Researcher: The target is the transcriptional regulator HosA: MTLNTMPGHLIRRLHQHSTQVFQQRMKAAGLDLTPVQFAAMGAVKDTPGIDQASIAAAIAYDRATIGGVIDRLISKGWVARNVSKRDRRAREVFLTDKGAQVFAEVLPLVAALQDDVLTGLSDAERAQFCALAQKVSDAFEAG

The starting minibinder is: SLEEVIEKFIELLKKGGYESFDELFKDLYRYASERVDDDYEYERILAIIYDNGKEIFDYYKYYYQ

Modeller: All structures and binding effects here are computed predictions, not experimental findings.

Researcher: The first design combines Tyr29Arg and Tyr40Ser. The binder's Tyr29 rests on HosA's Gly67 and Gly68, and its Tyr40 on HosA's Thr19, Gln23, Thr34 and Pro35. What happens?

Modeller: Predicted affinity decreases sharply, and no reliable binding pose emerges. Losing two aromatic surfaces probably costs too much packing, though their effects can't be separated.

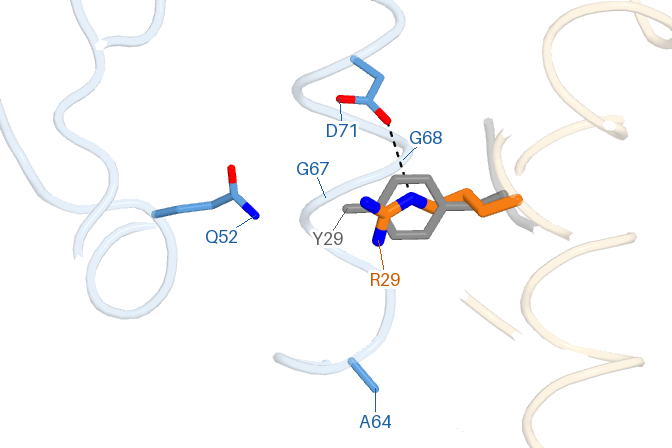
Tyr29Arg near HosA's Gly67, Gly68 and Asp71, with the old side chain gray, the new one orange and target residues blue. These views use one predicted model apiece and draw its polar contacts as dashes; the discussion ignores those that don't recur across predictions.

Researcher: What about Val36Ile with Tyr50Ala? Val36, in a loop, hydrogen-bonds through its backbone to HosA's Arg72, while Tyr50 lies against HosA's Ala64 and Thr65.

Modeller: This comes out ahead in the prediction and becomes the running best. Ile36 keeps the backbone bond, Ala50 only grazes the target, and the binder's Phe25 gains contact with HosA's Ala64. Removing the bulky ring may let helix 2 settle closer, but neither mutation is tested alone.

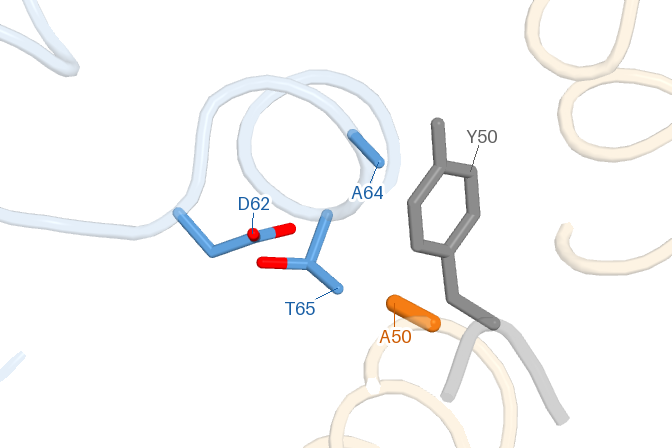
Tyr50Ala beside HosA's Asp62, Ala64 and Thr65.

Researcher: And Ser20Thr in a loop, with Tyr62Lys in helix 3? Neither original residue touches HosA consistently.

Modeller: Predicted affinity is essentially unchanged, so the running best stays. The replacements make no lasting contact either, which likely explains it.

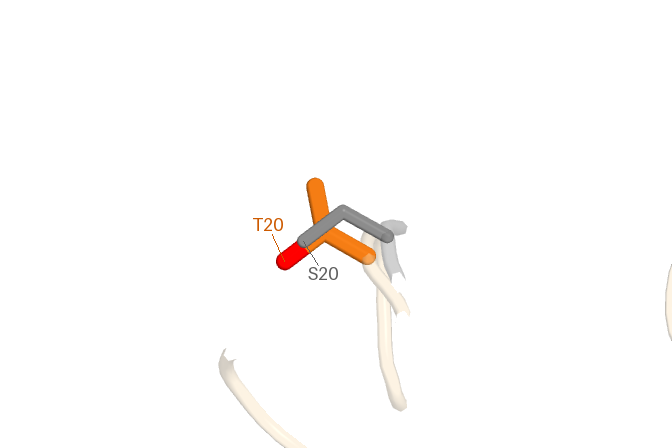
Ser20Thr, with no target residue near enough to draw.

Researcher: Next are Asp39Asn and Tyr42His, in helix 3. Asp39 forms salt bridges with HosA's Arg72 and Lys76 and hydrogen-bonds to its Gln37. Tyr42 leans on HosA's Gly68 and Arg72.

Modeller: This is expected to be a far weaker binder, with no dependable pose. Asparagine lacks the charge for those bridges, and histidine offers a smaller, more polar ring; either could matter.

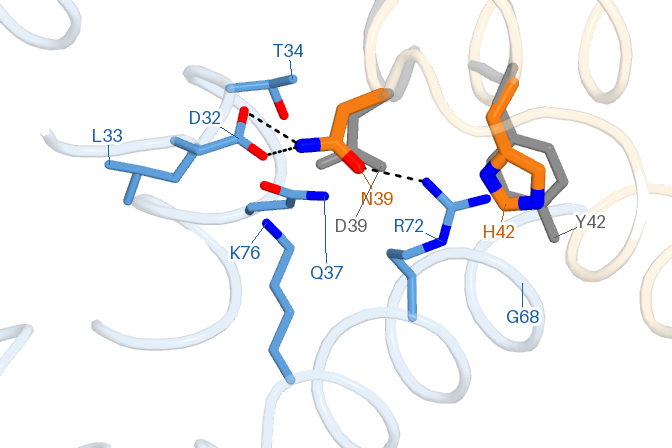
Asp39Asn and Tyr42His among HosA's Gln37, Gly68, Arg72 and Lys76.

Researcher: How about Tyr29Asn with Tyr42Phe? Both tyrosines touch HosA's Gly68.

Modeller: The pair falls far behind in the prediction. Phe42 preserves its packing, but Asn29 leaves the target's glycines, and the binder's Arg30 loses its salt bridge to HosA's Asp71. That casts suspicion on position 29.

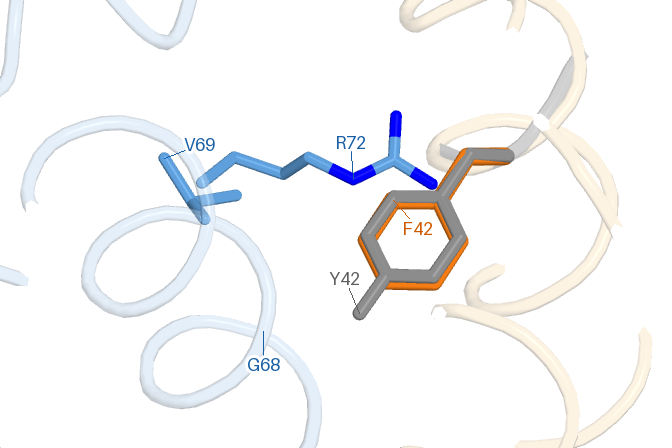
Tyr42Phe against HosA's Gly68, Val69 and Arg72.

Researcher: What do Asp39Tyr and Ala50Glu do? Asp39 pairs with HosA's Arg72 and Lys76, while Ala50 brushes HosA's Asp62.

Modeller: They are predicted to destabilize the complex greatly, leaving its geometry uncertain. Plausibly, tyrosine sacrifices the salt bridges while glutamate brings negative charge toward an acidic target residue.

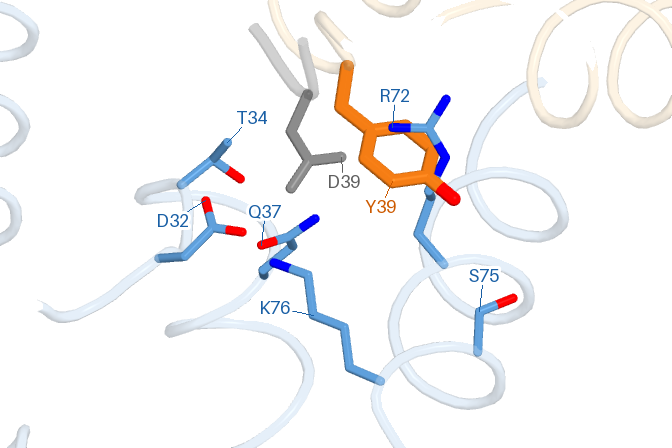
Asp39Tyr overlaid on the earlier design's pose, near HosA's Gln37, Arg72 and Lys76.

Researcher: And Tyr29Asn alone, replacing the helix 2 ring over HosA's Gly67 and Gly68?

Modeller: Predicted affinity decreases steeply. Asn29 merely skims HosA's Ala64, the binder's Arg30 again loses its bridge, and its Asp51 approaches HosA's like-charged Asp62. This mutation suffices to explain the earlier loss alongside Tyr42Phe. Glycines leave backbone exposed, which a broad ring probably covers better than a short amide.

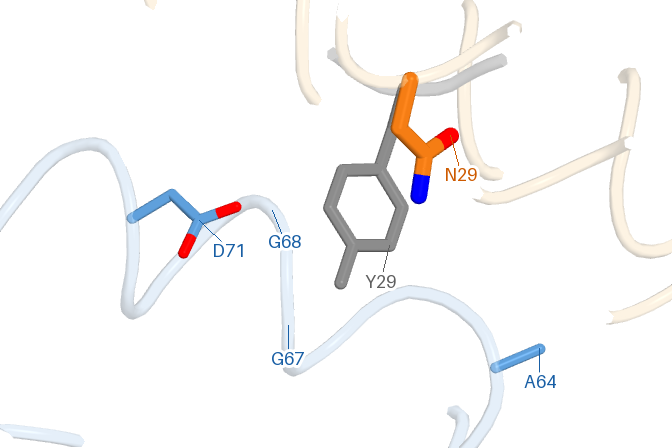
Tyr29Asn near HosA's Ala64, Gly67 and Gly68.

Researcher: What of Tyr42Glu with Glu43His? Tyr42 sits against HosA's Gly68 and Arg72, and Glu43 hydrogen-bonds to HosA's Thr34.

Modeller: A much weaker binder is expected, and its placement is unclear. Glutamate could in principle pair with the arginine, but that apparently can't offset changing both the ring and the hydrogen-bond partner.

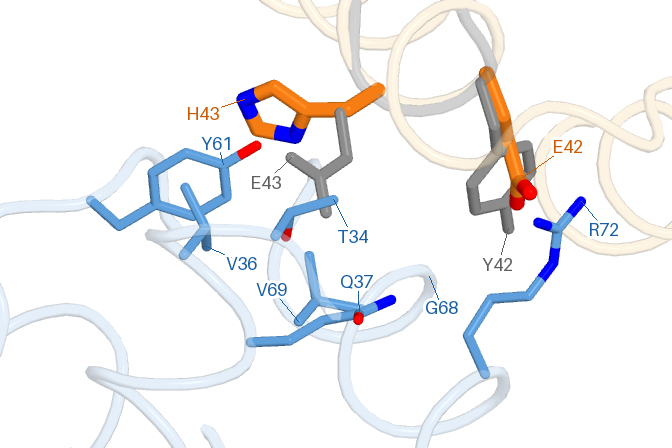
Tyr42Glu and Glu43His overlaid on the earlier design's pose, near HosA's Thr34, Gly68 and Arg72.

Researcher: Then Arg30Val and Leu46Gln? Arg30 bridges to HosA's Asp71, and Leu46 contacts HosA's Thr65.

Modeller: The prediction puts this far behind. Both replacements make only glancing contact. Valine cannot form a salt bridge, and polar glutamine may suit the threonine's methyl group less than leucine does.

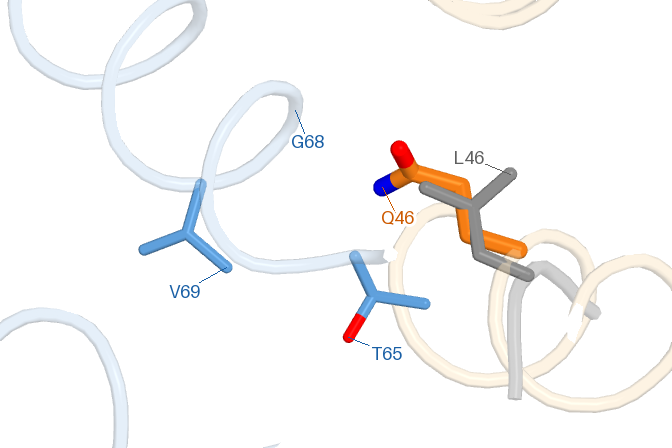
Leu46Gln beside HosA's Thr65, Gly68 and Val69.

Researcher: How do Tyr42Trp and Ala47Ser fare? Tyr42 covers HosA's Gly68 and Arg72, while Ala47 hardly reaches HosA's Thr65.

Modeller: Predicted affinity decreases. Trp42 extends its contacts to HosA's Thr65 and Val69, and Ser47 grazes HosA's Tyr61, but the binder's Leu46 loses its packing. The larger ring may displace its neighbor, so added contact need not help.

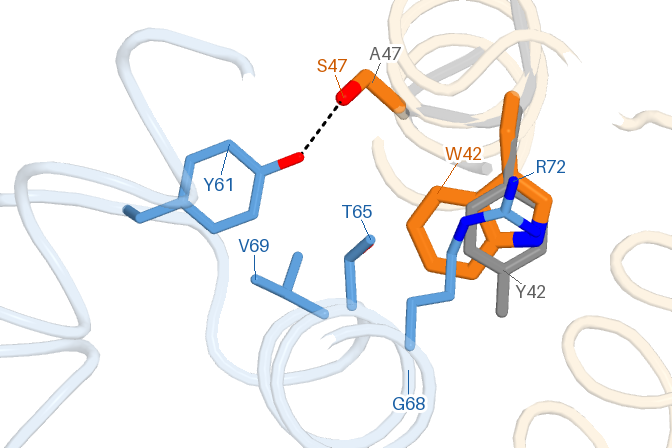
Tyr42Trp and Ala47Ser among HosA's Tyr61, Thr65, Val69 and Arg72.

Researcher: And Asp22Lys with Arg30Asn, in helix 2? Asp22 lightly touches HosA's Ala64, and Arg30 pairs with HosA's Asp71.

Modeller: Together they are predicted to destabilize the complex. Lys22 finds no stable partner, and Asn30 scarcely reaches the aspartate. The missing salt bridge is a likely contributor.

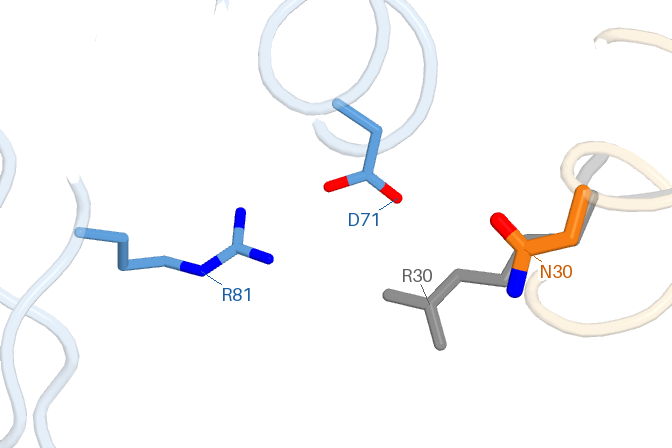
Arg30Asn near HosA's Asp71 and Arg81.

Researcher: What about Arg30Met and Asp39Thr? The originals bridge to HosA's Asp71 and to its Arg72 and Lys76, respectively.

Modeller: Predicted affinity decreases greatly, with no trustworthy pose. Both replacements are neutral, so they presumably forfeit the charge pairing that orients the helices.

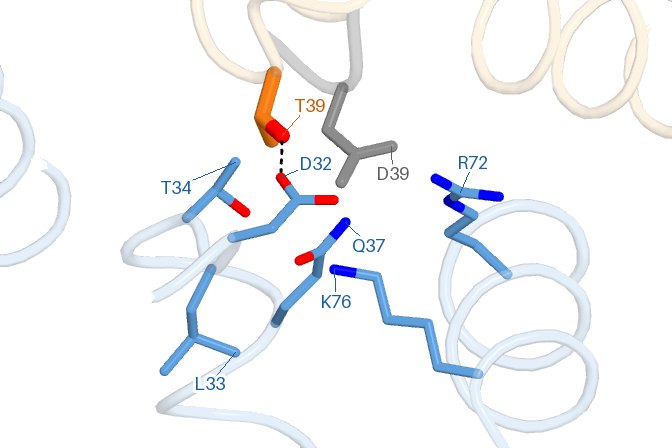
Asp39Thr near HosA's Gln37, Arg72 and Lys76.

Researcher: Next come Asp22Met and Asp38Trp. Asp22 skims HosA's Ala64, and Asp38, in the loop, brushes HosA's Arg72.

Modeller: This is expected to bind far more weakly, and no convincing pose appears. Those faint original contacts don't explain so large a loss.

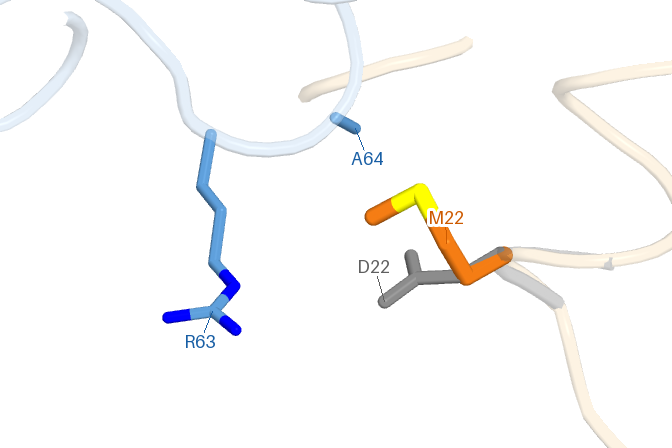
Asp22Met overlaid on the earlier design's pose, beside HosA's Arg63 and Ala64.

Researcher: And Lys54Arg alone? Lys54, in helix 3, has no regular partner on HosA.

Modeller: Predicted affinity increases, making this the running best. Arg54 forms a salt bridge with HosA's Asp62, and the binder's Asp22 gains one with HosA's Arg63. Arginine's longer reach and broad charged tip probably engage this target loop better than lysine can.

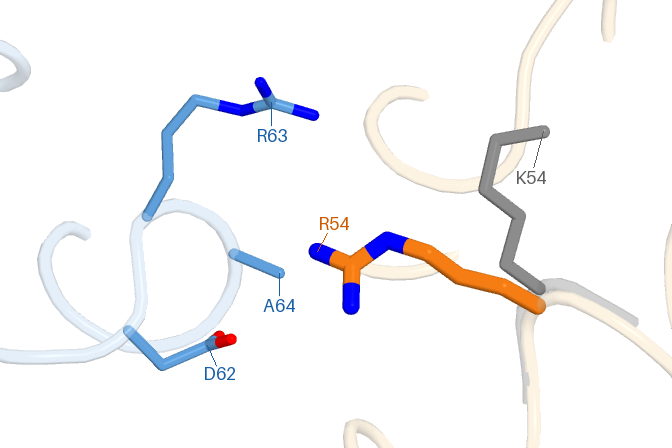
Lys54Arg beside HosA's Asp62, Arg63 and Ala64.

Researcher: What follows from Phe25Met with Tyr42Phe? Phe25 rests on HosA's Ala64 and Thr65, and Tyr42 on HosA's Gly68 and Arg72.

Modeller: The pair is predicted to stabilize the complex, and the design becomes the running best. Met25 retains contact with the alanine, while Phe42 keeps both partners. The hydroxyl seems dispensable, and flexible methionine may fit more easily, but neither mutation can take sole credit.

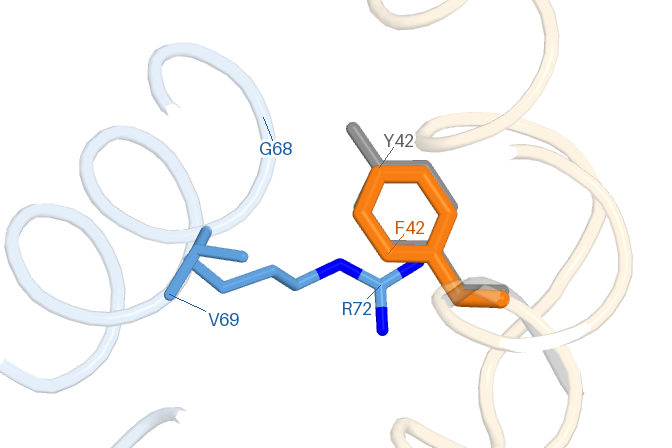
Tyr42Phe beside HosA's Gly68, Val69 and Arg72.

Researcher: How about Phe42Tyr with Glu43Arg? Phe42 touches HosA's Gly68 and Arg72. Glu43 hydrogen-bonds to HosA's Thr34 and lies against its Val36.

Modeller: It comes out far behind in the prediction, without a reliable pose. Tyrosine is tolerated here in earlier designs, so the charge reversal at 43, which also removes a hydrogen-bond acceptor, is the likelier cause.

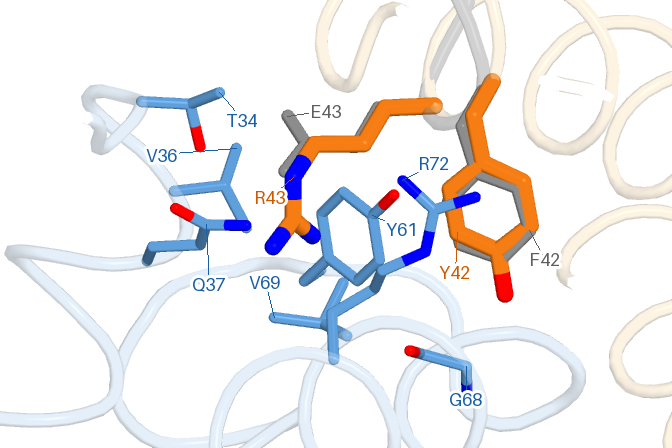
Phe42Tyr and Glu43Arg overlaid on the earlier design's pose, near HosA's Thr34, Val36 and Arg72.

Researcher: And Arg30Tyr with Ser33Gln? Arg30 bridges to HosA's Asp71, while Ser33 hydrogen-bonds to HosA's Arg72 through both backbone and side chain.

Modeller: A far weaker binder is expected. Both replacements lose those bonds and only graze the target, although the binder's Tyr40 gains a hydrogen bond to the backbone of HosA's Leu33. Tyrosine lacks the charge, and glutamine may be too long for serine's place.

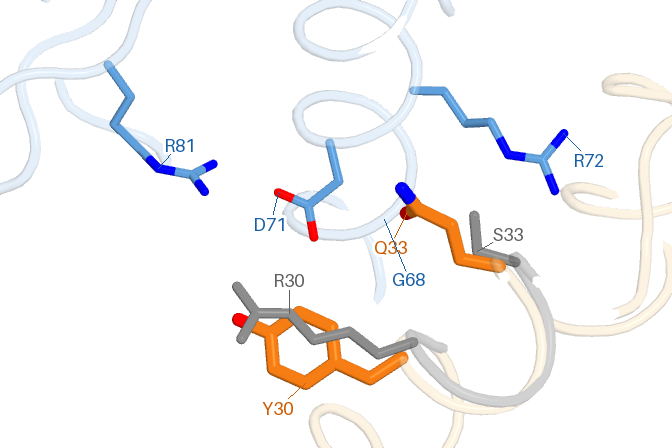
Arg30Tyr and Ser33Gln near HosA's Asp71, Arg72 and Arg81.

Researcher: Which design is best overall?

Modeller: The one carrying Phe25Met, Val36Ile, Tyr42Phe, Tyr50Ala and Lys54Arg has a confidently modelled interface and is expected to be a far stronger binder than the start: SLEEVIEKFIELLKKGGYESFDELMKDLYRYASERIDDDYEFERILAIIADNGREIFDYYKYYYQ

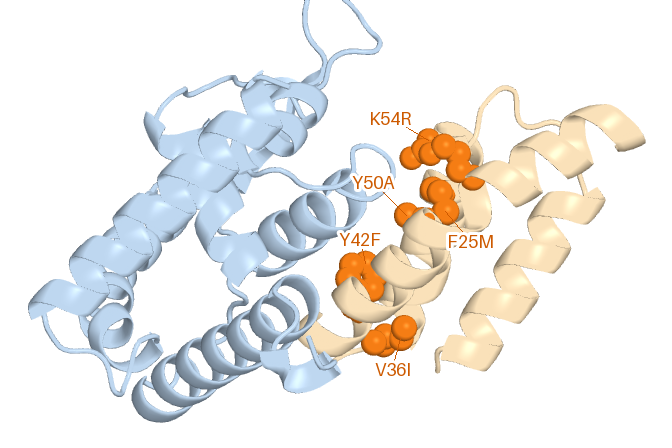
The final complex, with HosA pale blue, the binder pale orange and side chains that differ from the start as orange spheres.

Researcher: What does HosA want from a binder?

Modeller: The predictions favor aromatic rings, Tyr29 and Phe42, over the target's helix around Gly68. Complementary charges surround them: the binder's Arg30 meets HosA's Asp71, Asp39 meets HosA's Arg72 and Lys76, Arg54 meets HosA's Asp62, and Asp22 meets HosA's Arg63.

The favored design also keeps small Ser33 and the loop backbone bonded to HosA's Arg72, and Glu43 bonded to HosA's Thr34. The binder's Met25, Tyr40 and Leu46 add packing, while alanine suffices at 50.

Only positions 29 and 54 are tested singly. With that caveat, the predictions argue against removing the rings at 29, 40 and 42, enlarging 42 to tryptophan, or neutralizing or reversing the charges at 22, 30, 39 and 43.